Interviewer: A tryptophan on a loop, with an arginine close by, marks this site on the CBM20 domain of the putative glycerophosphocholine phosphodiesterase GPCPD1 homolog 1 from Caenorhabditis elegans.

The target sequence is: MDQDYKAHFKVFCSEVREWEKIHVVGSLPVLGEWNPRKSFPLTKSTDEENTFHAIVSVPSSIKEFNFRYIRVMYLDPSENNTSEPIMVLSKWETFNNARTCLIGVESQDGVARKNITDQFGS

The starting nanobody is: EVQLVESGGGVVQPGGSLRLSCAASGFTFRIIIMYWYRQAAGIERELIASIRRTGPFHYVDSVKGRFTISRDNSENTMYLQMNSLRAEDTGLYYCTADFLLRRGDLLTAEDYWGQGTLVTVSS

Predicted starting complex, target first:
């Protein structure tokens, strides 16, 4: 049986505006297959300044995936002439190539895990 | 193609008032958020007021109660009413915006800065 890994994303970003959010977008379906509107949300840390986290399950059959961090903003329906709030891309991190995660087997407390620590734009 | 042009700056005495305008021209995109920034000599630009289509949502503490941001969405014009002006309000005032591109992405305020309009508060 295939076993999922837990990809633990941690990114530092001081340039995110108060009304924006940080998401991760990438090659995997759970990362939206490079569609920013299907990107995975990060949560702001309460313990570390300007730090954002997410835990994403990745199928063990996936040995490598690519991703980038993005800033997004949620628009009220009155702002975009729609019936529902929408999420729009604000800004991609500036980076020459998409980031690559190579899934290695790391077991921690019986759970396969990959730690990813980045700084937005570097 | 898109231009945001500031006007209405000038020289006033302390306690005086000015009204700044920011006019958008030559655009086919929806303006989502409009901003006023100011820059005193030797200091980084400071965000002082922000407005969404639904109304104002941010003022820096030093201008609360004295400045009022407003916008006319039908003319894509924003205003900053500045009352009870103080010497420390002296500086270049810039307007800028986030606007929604046809493809559904934002072009953010960080990408555009005009010439600004100068406000001088002096005796």
């Amino acid at each position: 049986m295939d076993q999922d890994y837990k990809a633990h994303f941690k990114v530092f970003c001081s340039e995110v505006r108060e009304w924006e959010k940080i998401h991760v977008v990438g090659s995997l379906p759970v990362l939206g297959e490079w569609n920013p509107r299907k990107s995975f949300p990060l949560t702001k840390s309460t313990d570390e300044e300007n730090t954002f986290h997410a835990i994403v399950s990745v199928p063990s059959s996936i040995k490598e995936f690519n991703f980038r961090y993005i800033r997004v903003m949620y628009l009220d329906p009155s702002e975009n002439n729609t019936s529902e709030p929408i999420m729009v891309l604000s800004k991609w991190e500036t980076f020459n190539n998409a980031r690559t995660c190579l899934i290695g087997v790391e077991s921690q407390d019986g759970v396969a895990r990959k730690n990813i620590t980045d700084q937005f734009g570097s | 193609e898109v231009q945001l042009v500031e006007s209405g700056g000038g020289v006033v005495q302390p306690g005086g008032s000015l009204r700044l305008s920011c006019a958008a021209s030559g655009f086919t995109f929806r303006i989502i958020i409009m901003y006023w920034y100011r820059q005193a000599a030797g200091i980084e630009r400071e965000l002082i007021a922000s407005i969404r289509r639904t109304g104002p949502f941010h003022y820096v503490d030093s201008v609360k109660g004295r400045f009022t941001i407003s916008r006319d969405n039908s003319e894509n014009t924003m205003y900053l009413q500045m009352n009870s002006l103080r010497a420390e309000d002296t500086g270049l005032y810039y307007c800028t915006a986030d606007f929604l591109l046809r493809r559904g992405d934002l072009l953010t305020a960080e990408d555009y800065w005009g010439q600004g309009t100068l406000v001088t508060v002096s005796s």

How do they meet?

Designer: All structures and outcomes here are computed predictions, untested by experiment. With each chain numbered sequentially, the binder's CDR1 and CDR2 loops surround that tryptophan, target W19, and reach target E79. CDR3 lies along the target strand carrying V88, L89 and S90.

Interviewer: Take F57→I + L107→Y. Binder F57 in CDR2 rests against target W19, while L107 in CDR3 has no steady partner.

Designer: Predicted affinity is lower than for the start. I57 only grazes the tryptophan, and Y107 finds no partner. Losing aromatic packing may be the cost, but the two changes are not separated.

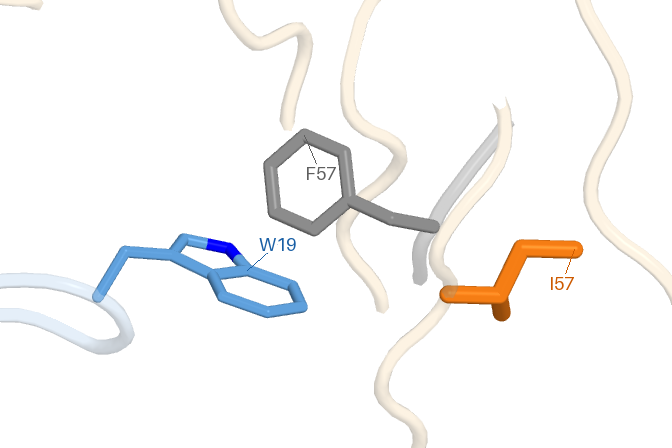
F57→I beside target W19, with the old side chain gray, the new one orange and target residues blue. Only one of the repeated predictions is pictured each time, with dashes for its possible hydrogen bonds; the text goes by what most predictions agree on, which may be fewer bonds.

Interviewer: What about H58→Y, at a CDR2 position without lasting target contact?

Designer: The calculation disfavors it. Tyrosine makes no lasting contact either, so the cause is unclear, though binder R52 loses its hydrogen bond to the backbone of target Y74.

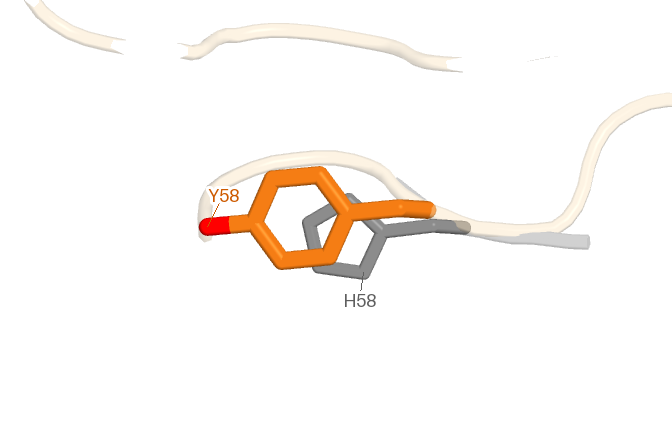
H58→Y, with no target residue near enough to draw.

Interviewer: Binder D98 in CDR3 forms a salt bridge with target R17. What does D98→S do?

Designer: Predicted affinity is higher, making this the running best. Serine hardly reaches R17, but the pose shifts: binder L106 meets target P36, and binder L107 packs against target V88 and forms a backbone hydrogen bond with target L89. A closer fit along the strand plausibly outweighs the salt bridge.

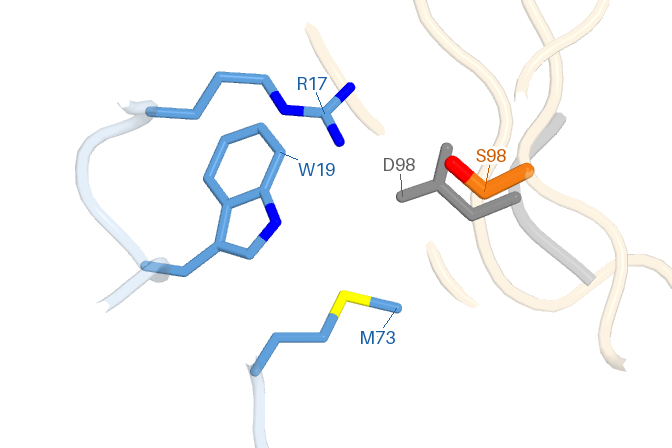
D98→S with target R17, W19 and M73.

Interviewer: And I33→W? This CDR1 isoleucine touches target W19 and M73.

Designer: It is expected to hurt, with some doubt. Tryptophan keeps both partners and adds target L75, while neighboring binder I32 loses L75. The large ring may crowd the patch.

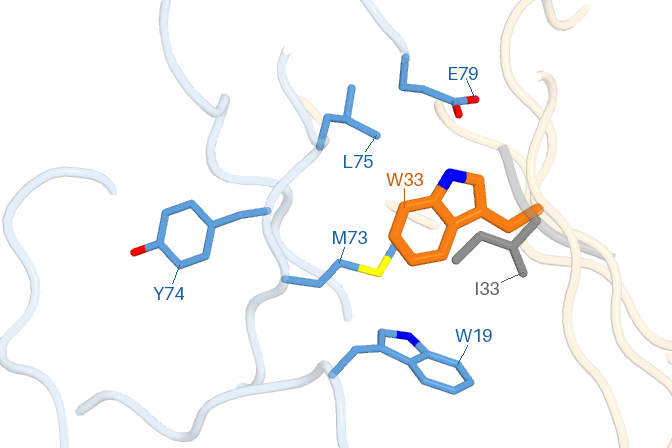
I33→W with target W19, M73, Y74, L75 and E79.

Interviewer: Binder A109 in CDR3 pairs its backbone with target L89. How does A109→I fare?

Designer: Predicted affinity is about the same, so alanine stays. Isoleucine keeps the pairing and packs against target M73, V88 and S90, but contacts lost elsewhere may offset that.

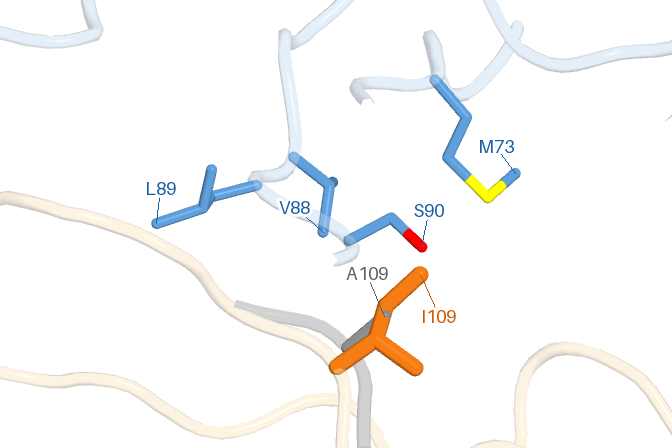
A109→I with target M73, V88, L89 and S90.

Interviewer: Next door, binder T108 leans on target L89. What about T108→V?

Designer: The calculation shows no real preference. Valine touches the same leucine, suggesting that threonine's hydroxyl matters little.

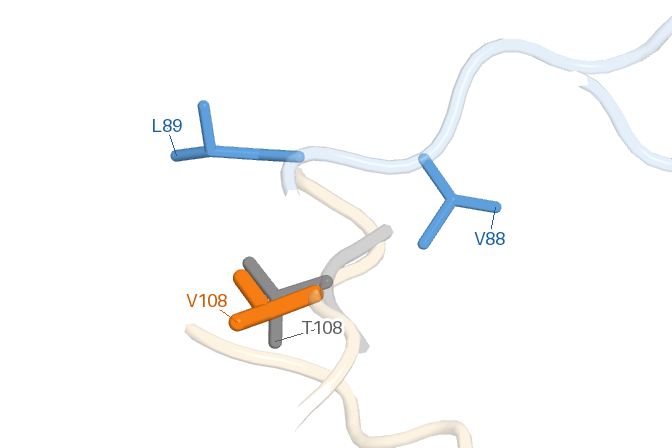
T108→V with target V88 and L89.

Interviewer: In CDR2, T54 just brushes target S78 and E79. What happens with T54→D?

Designer: Predicted affinity hardly moves. Aspartate has no steady partner, so its charge may sit too far from E79 to matter.

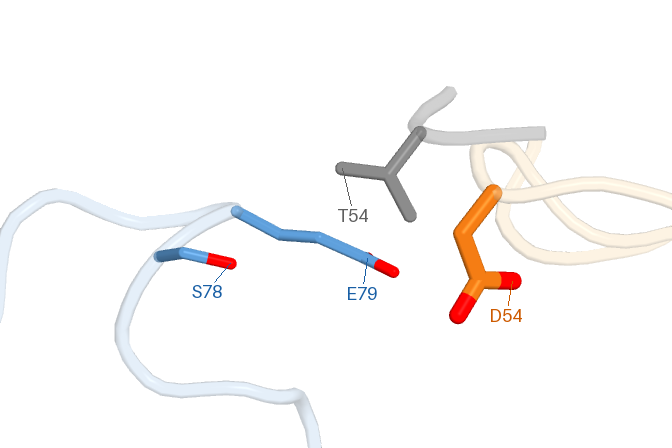
T54→D with target S78 and E79.

Interviewer: And T54→H, replacing that same lightly touching threonine?

Designer: That is expected to help, and it joins S98 in the running best. Histidine only skims target E79, but binder R52 regains its bond to the backbone of target Y74. The benefit may be indirect, through how CDR2 sits.

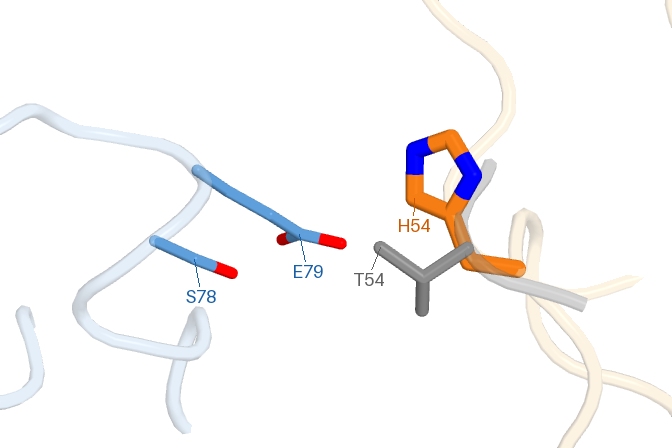
T54→H with target S78 and E79.

Interviewer: Consider H54→G + L107→Y. Binder H54 skims target E79, while binder L107 contacts target V88 and the L89 backbone.

Designer: The pair is disfavored by the calculation. Tyrosine adds target I86, glycine makes no steady contact, and binder D111 loses a salt bridge with target R17. Glycine might loosen CDR2, though neither change is isolated.

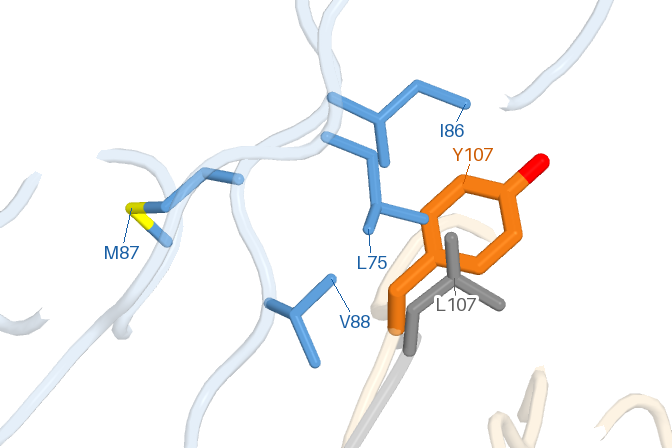
L107→Y with target L75, I86, M87 and V88.

Interviewer: Binder A109 now touches target M73 as well as bonding to L89. What of A109→T?

Designer: Predicted affinity is probably lower. The backbone bond survives, but the M73 contact goes. Since isoleucine is tolerated, polarity seems a likelier problem than size.

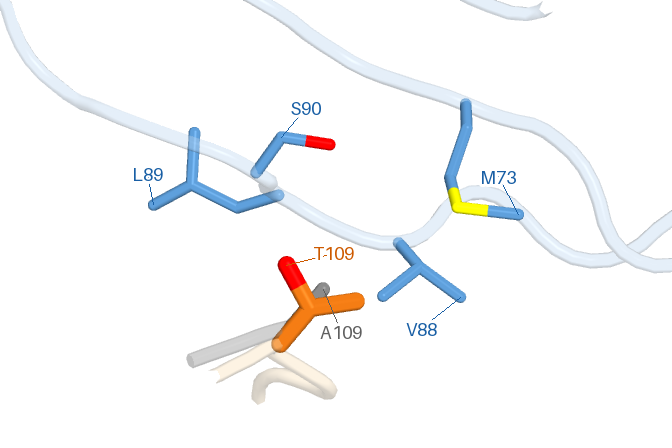
A109→T with target M73, V88, L89 and S90.

Interviewer: How about Y35→W + T108→M? Binder Y35 in CDR1 lies against target R17, and binder T108 against target L89.

Designer: They come out about level in the calculation, and neither is kept. Both contacts persist and W35 adds target W19, while binder I33 loses target M73. Gains and losses may cancel.

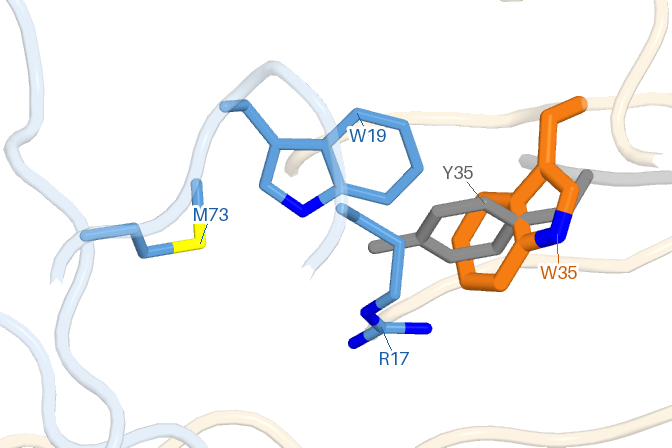
Y35→W with target R17, W19 and M73.

Interviewer: Back at binder I33, against target W19 and M73, what does I33→K do?

Designer: It lowers predicted affinity. Lysine keeps W19, but both it and binder I32 lose M73. A charge probably suits this nonpolar patch poorly.

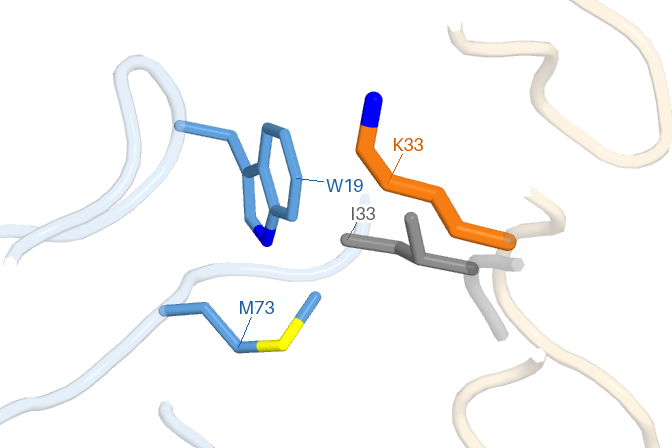
I33→K with target W19 and M73.

Interviewer: Now R52→I + T108→W. Binder R52 touches target W19 and bonds to the Y74 backbone, and binder T108 touches target L89.

Designer: Together they are expected to hurt. W108 keeps L89 and adds target W92, but I52 gives up both of arginine's contacts. A short nonpolar side chain cannot supply that hydrogen bond, which is a plausible cause, although W108 could contribute.

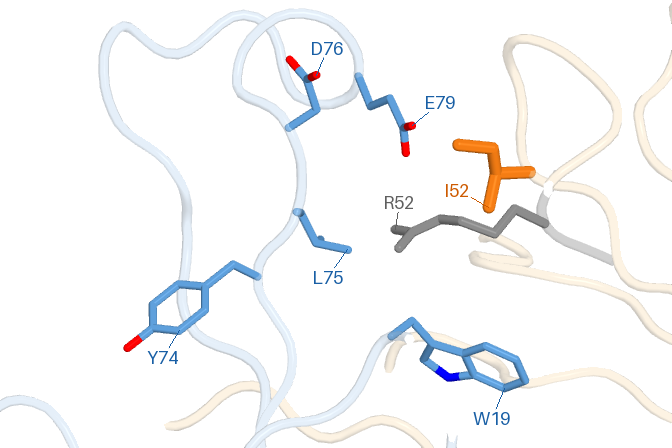
R52→I with target W19, Y74, L75, D76 and E79.

Interviewer: Binder S50 in CDR2 scarcely reaches target E18 and W19. What about S50→V?

Designer: The calculation probably disfavors it. Valine packs against W19, yet binder D105 loses its salt bridge with target R37, and binder L107 loses target V88. Extra bulk here may disturb how CDR3 sits.

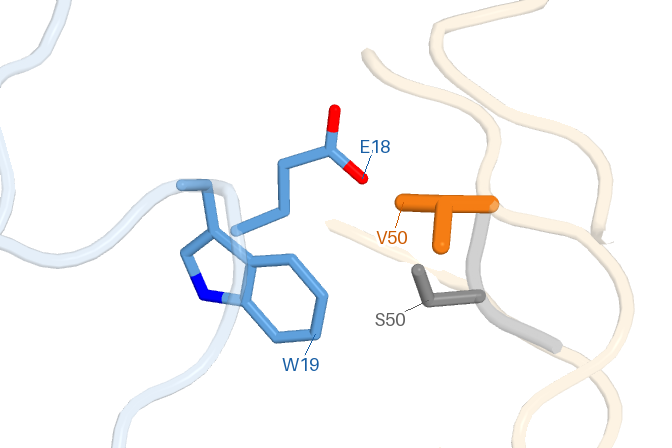
S50→V with target E18 and W19.

Interviewer: And F57→I + H58→Y? In the running best, F57 grazes target W19 and H58 rests on target E18.

Designer: Predicted affinity is lower. I57 has no steady contact, and Y58 only brushes E18. Both seem to fit less closely, and H58→Y is also disfavored alone in the starting design.

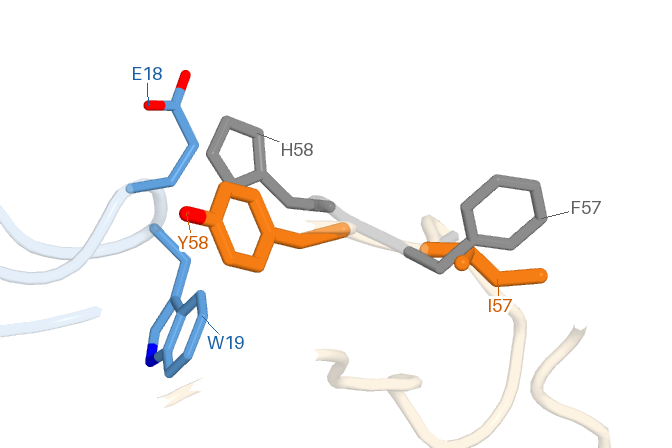
F57→I + H58→Y with target E18 and W19.

Interviewer: Take I33→V + L107→Y. Binder I33 contacts target W19 and M73, and binder L107 contacts target V88 and the L89 backbone.

Designer: This variant is favored by the calculation, and both changes enter the running best. All those contacts remain, and tyrosine adds target I86. Valine may fit more comfortably while the ring covers more strand, but the credit belongs to the pair.

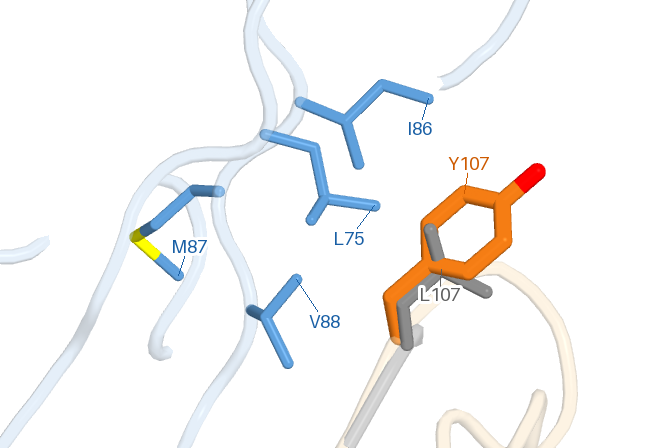
L107→Y with target L75, I86, M87 and V88.

Interviewer: Binder I32 in CDR1 sits against target M73 and L75. How does I32→M compare?

Designer: Predicted affinity is essentially unchanged, so isoleucine stays. Methionine also reaches target V88, but ordering a more flexible side chain may use up that gain.

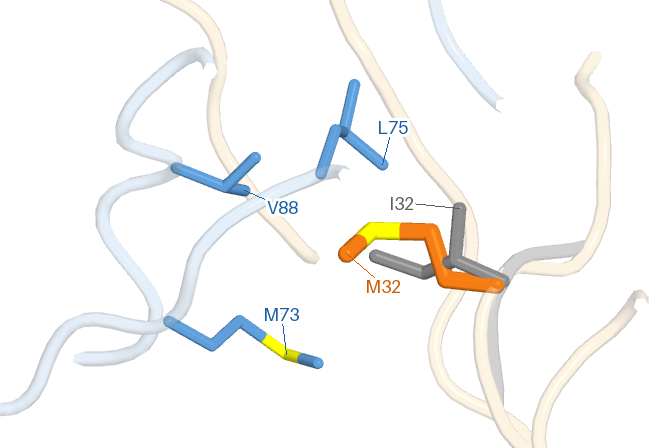
I32→M with target M73, L75 and V88.

Interviewer: What about R52→K? The arginine now touches target W19, bonds to the Y74 backbone and forms a salt bridge with E79.

Designer: It is expected to make little difference, and arginine stays. Lysine loses the backbone bond but keeps W19 and the salt bridge, so a long, positive side chain may be enough.

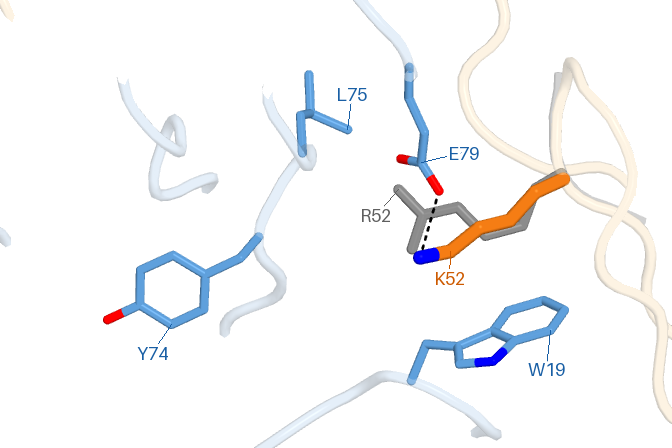
R52→K with target W19, Y74, L75 and E79.

Interviewer: And R103→V + Y107→L in CDR3? R103 has no steady partner, while Y107 covers target I86 and V88 and bonds to L89.

Designer: The calculation rates it about equal, leaving the running best in place. V103 finds no partner, and leucine keeps V88 and the backbone bond but loses I86. That hints that the ring is dispensable, unless R103→V compensates.

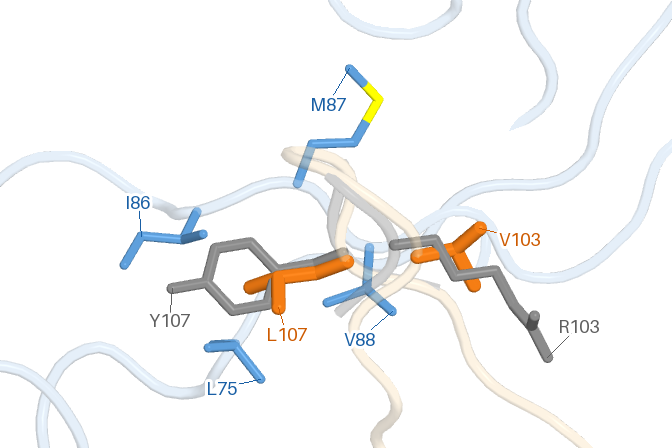
R103→V + Y107→L with target L75, I86, M87 and V88.

Interviewer: Which design ranks best overall?

Designer: The one carrying I33→V + T54→H + D98→S + L107→Y. Its predicted affinity is far higher than the start's, and its interface is modelled with confidence.

Its sequence is: EVQLVESGGGVVQPGGSLRLSCAASGFTFRIIVMYWYRQAAGIERELIASIRRHGPFHYVDSVKGRFTISRDNSENTMYLQMNSLRAEDTGLYYCTASFLLRRGDLYTAEDYWGQGTLVTVSS

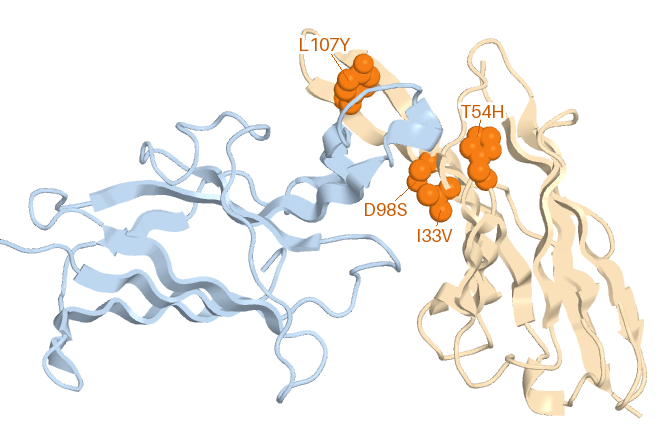
The whole complex, with the target pale blue, the binder pale orange and side chains that differ from the start as orange spheres.

Interviewer: So what does this target want from a binder?

Designer: The predictions favor a CDR3 lying along the target strand, with the backbones of binder 107 and 109 bonded to target L89. Tyrosine or leucine fits at 107, and alanine or isoleucine at 109. Binder D105 and D111 pair with target R37 and R17, yet at binder 98 serine is preferred to a salt-bridging aspartate.

Over target W19, M73 and L75, they favor nonpolar side chains at binder 32 and 33, compact at 33. In CDR2 they favor a long, positive residue at 52, between target W19 and E79, and histidines at 54 and 58.

They argue against lysine at binder 33 and tyrosine at 58, and less firmly against tryptophan at 33, valine at 50 and threonine at 109. Isoleucine at 52 or 57 and glycine at 54 are suspect, though seen only in paired changes. Extra contact alone is a poor guide, because several larger side chains touch more of the target without raising predicted affinity.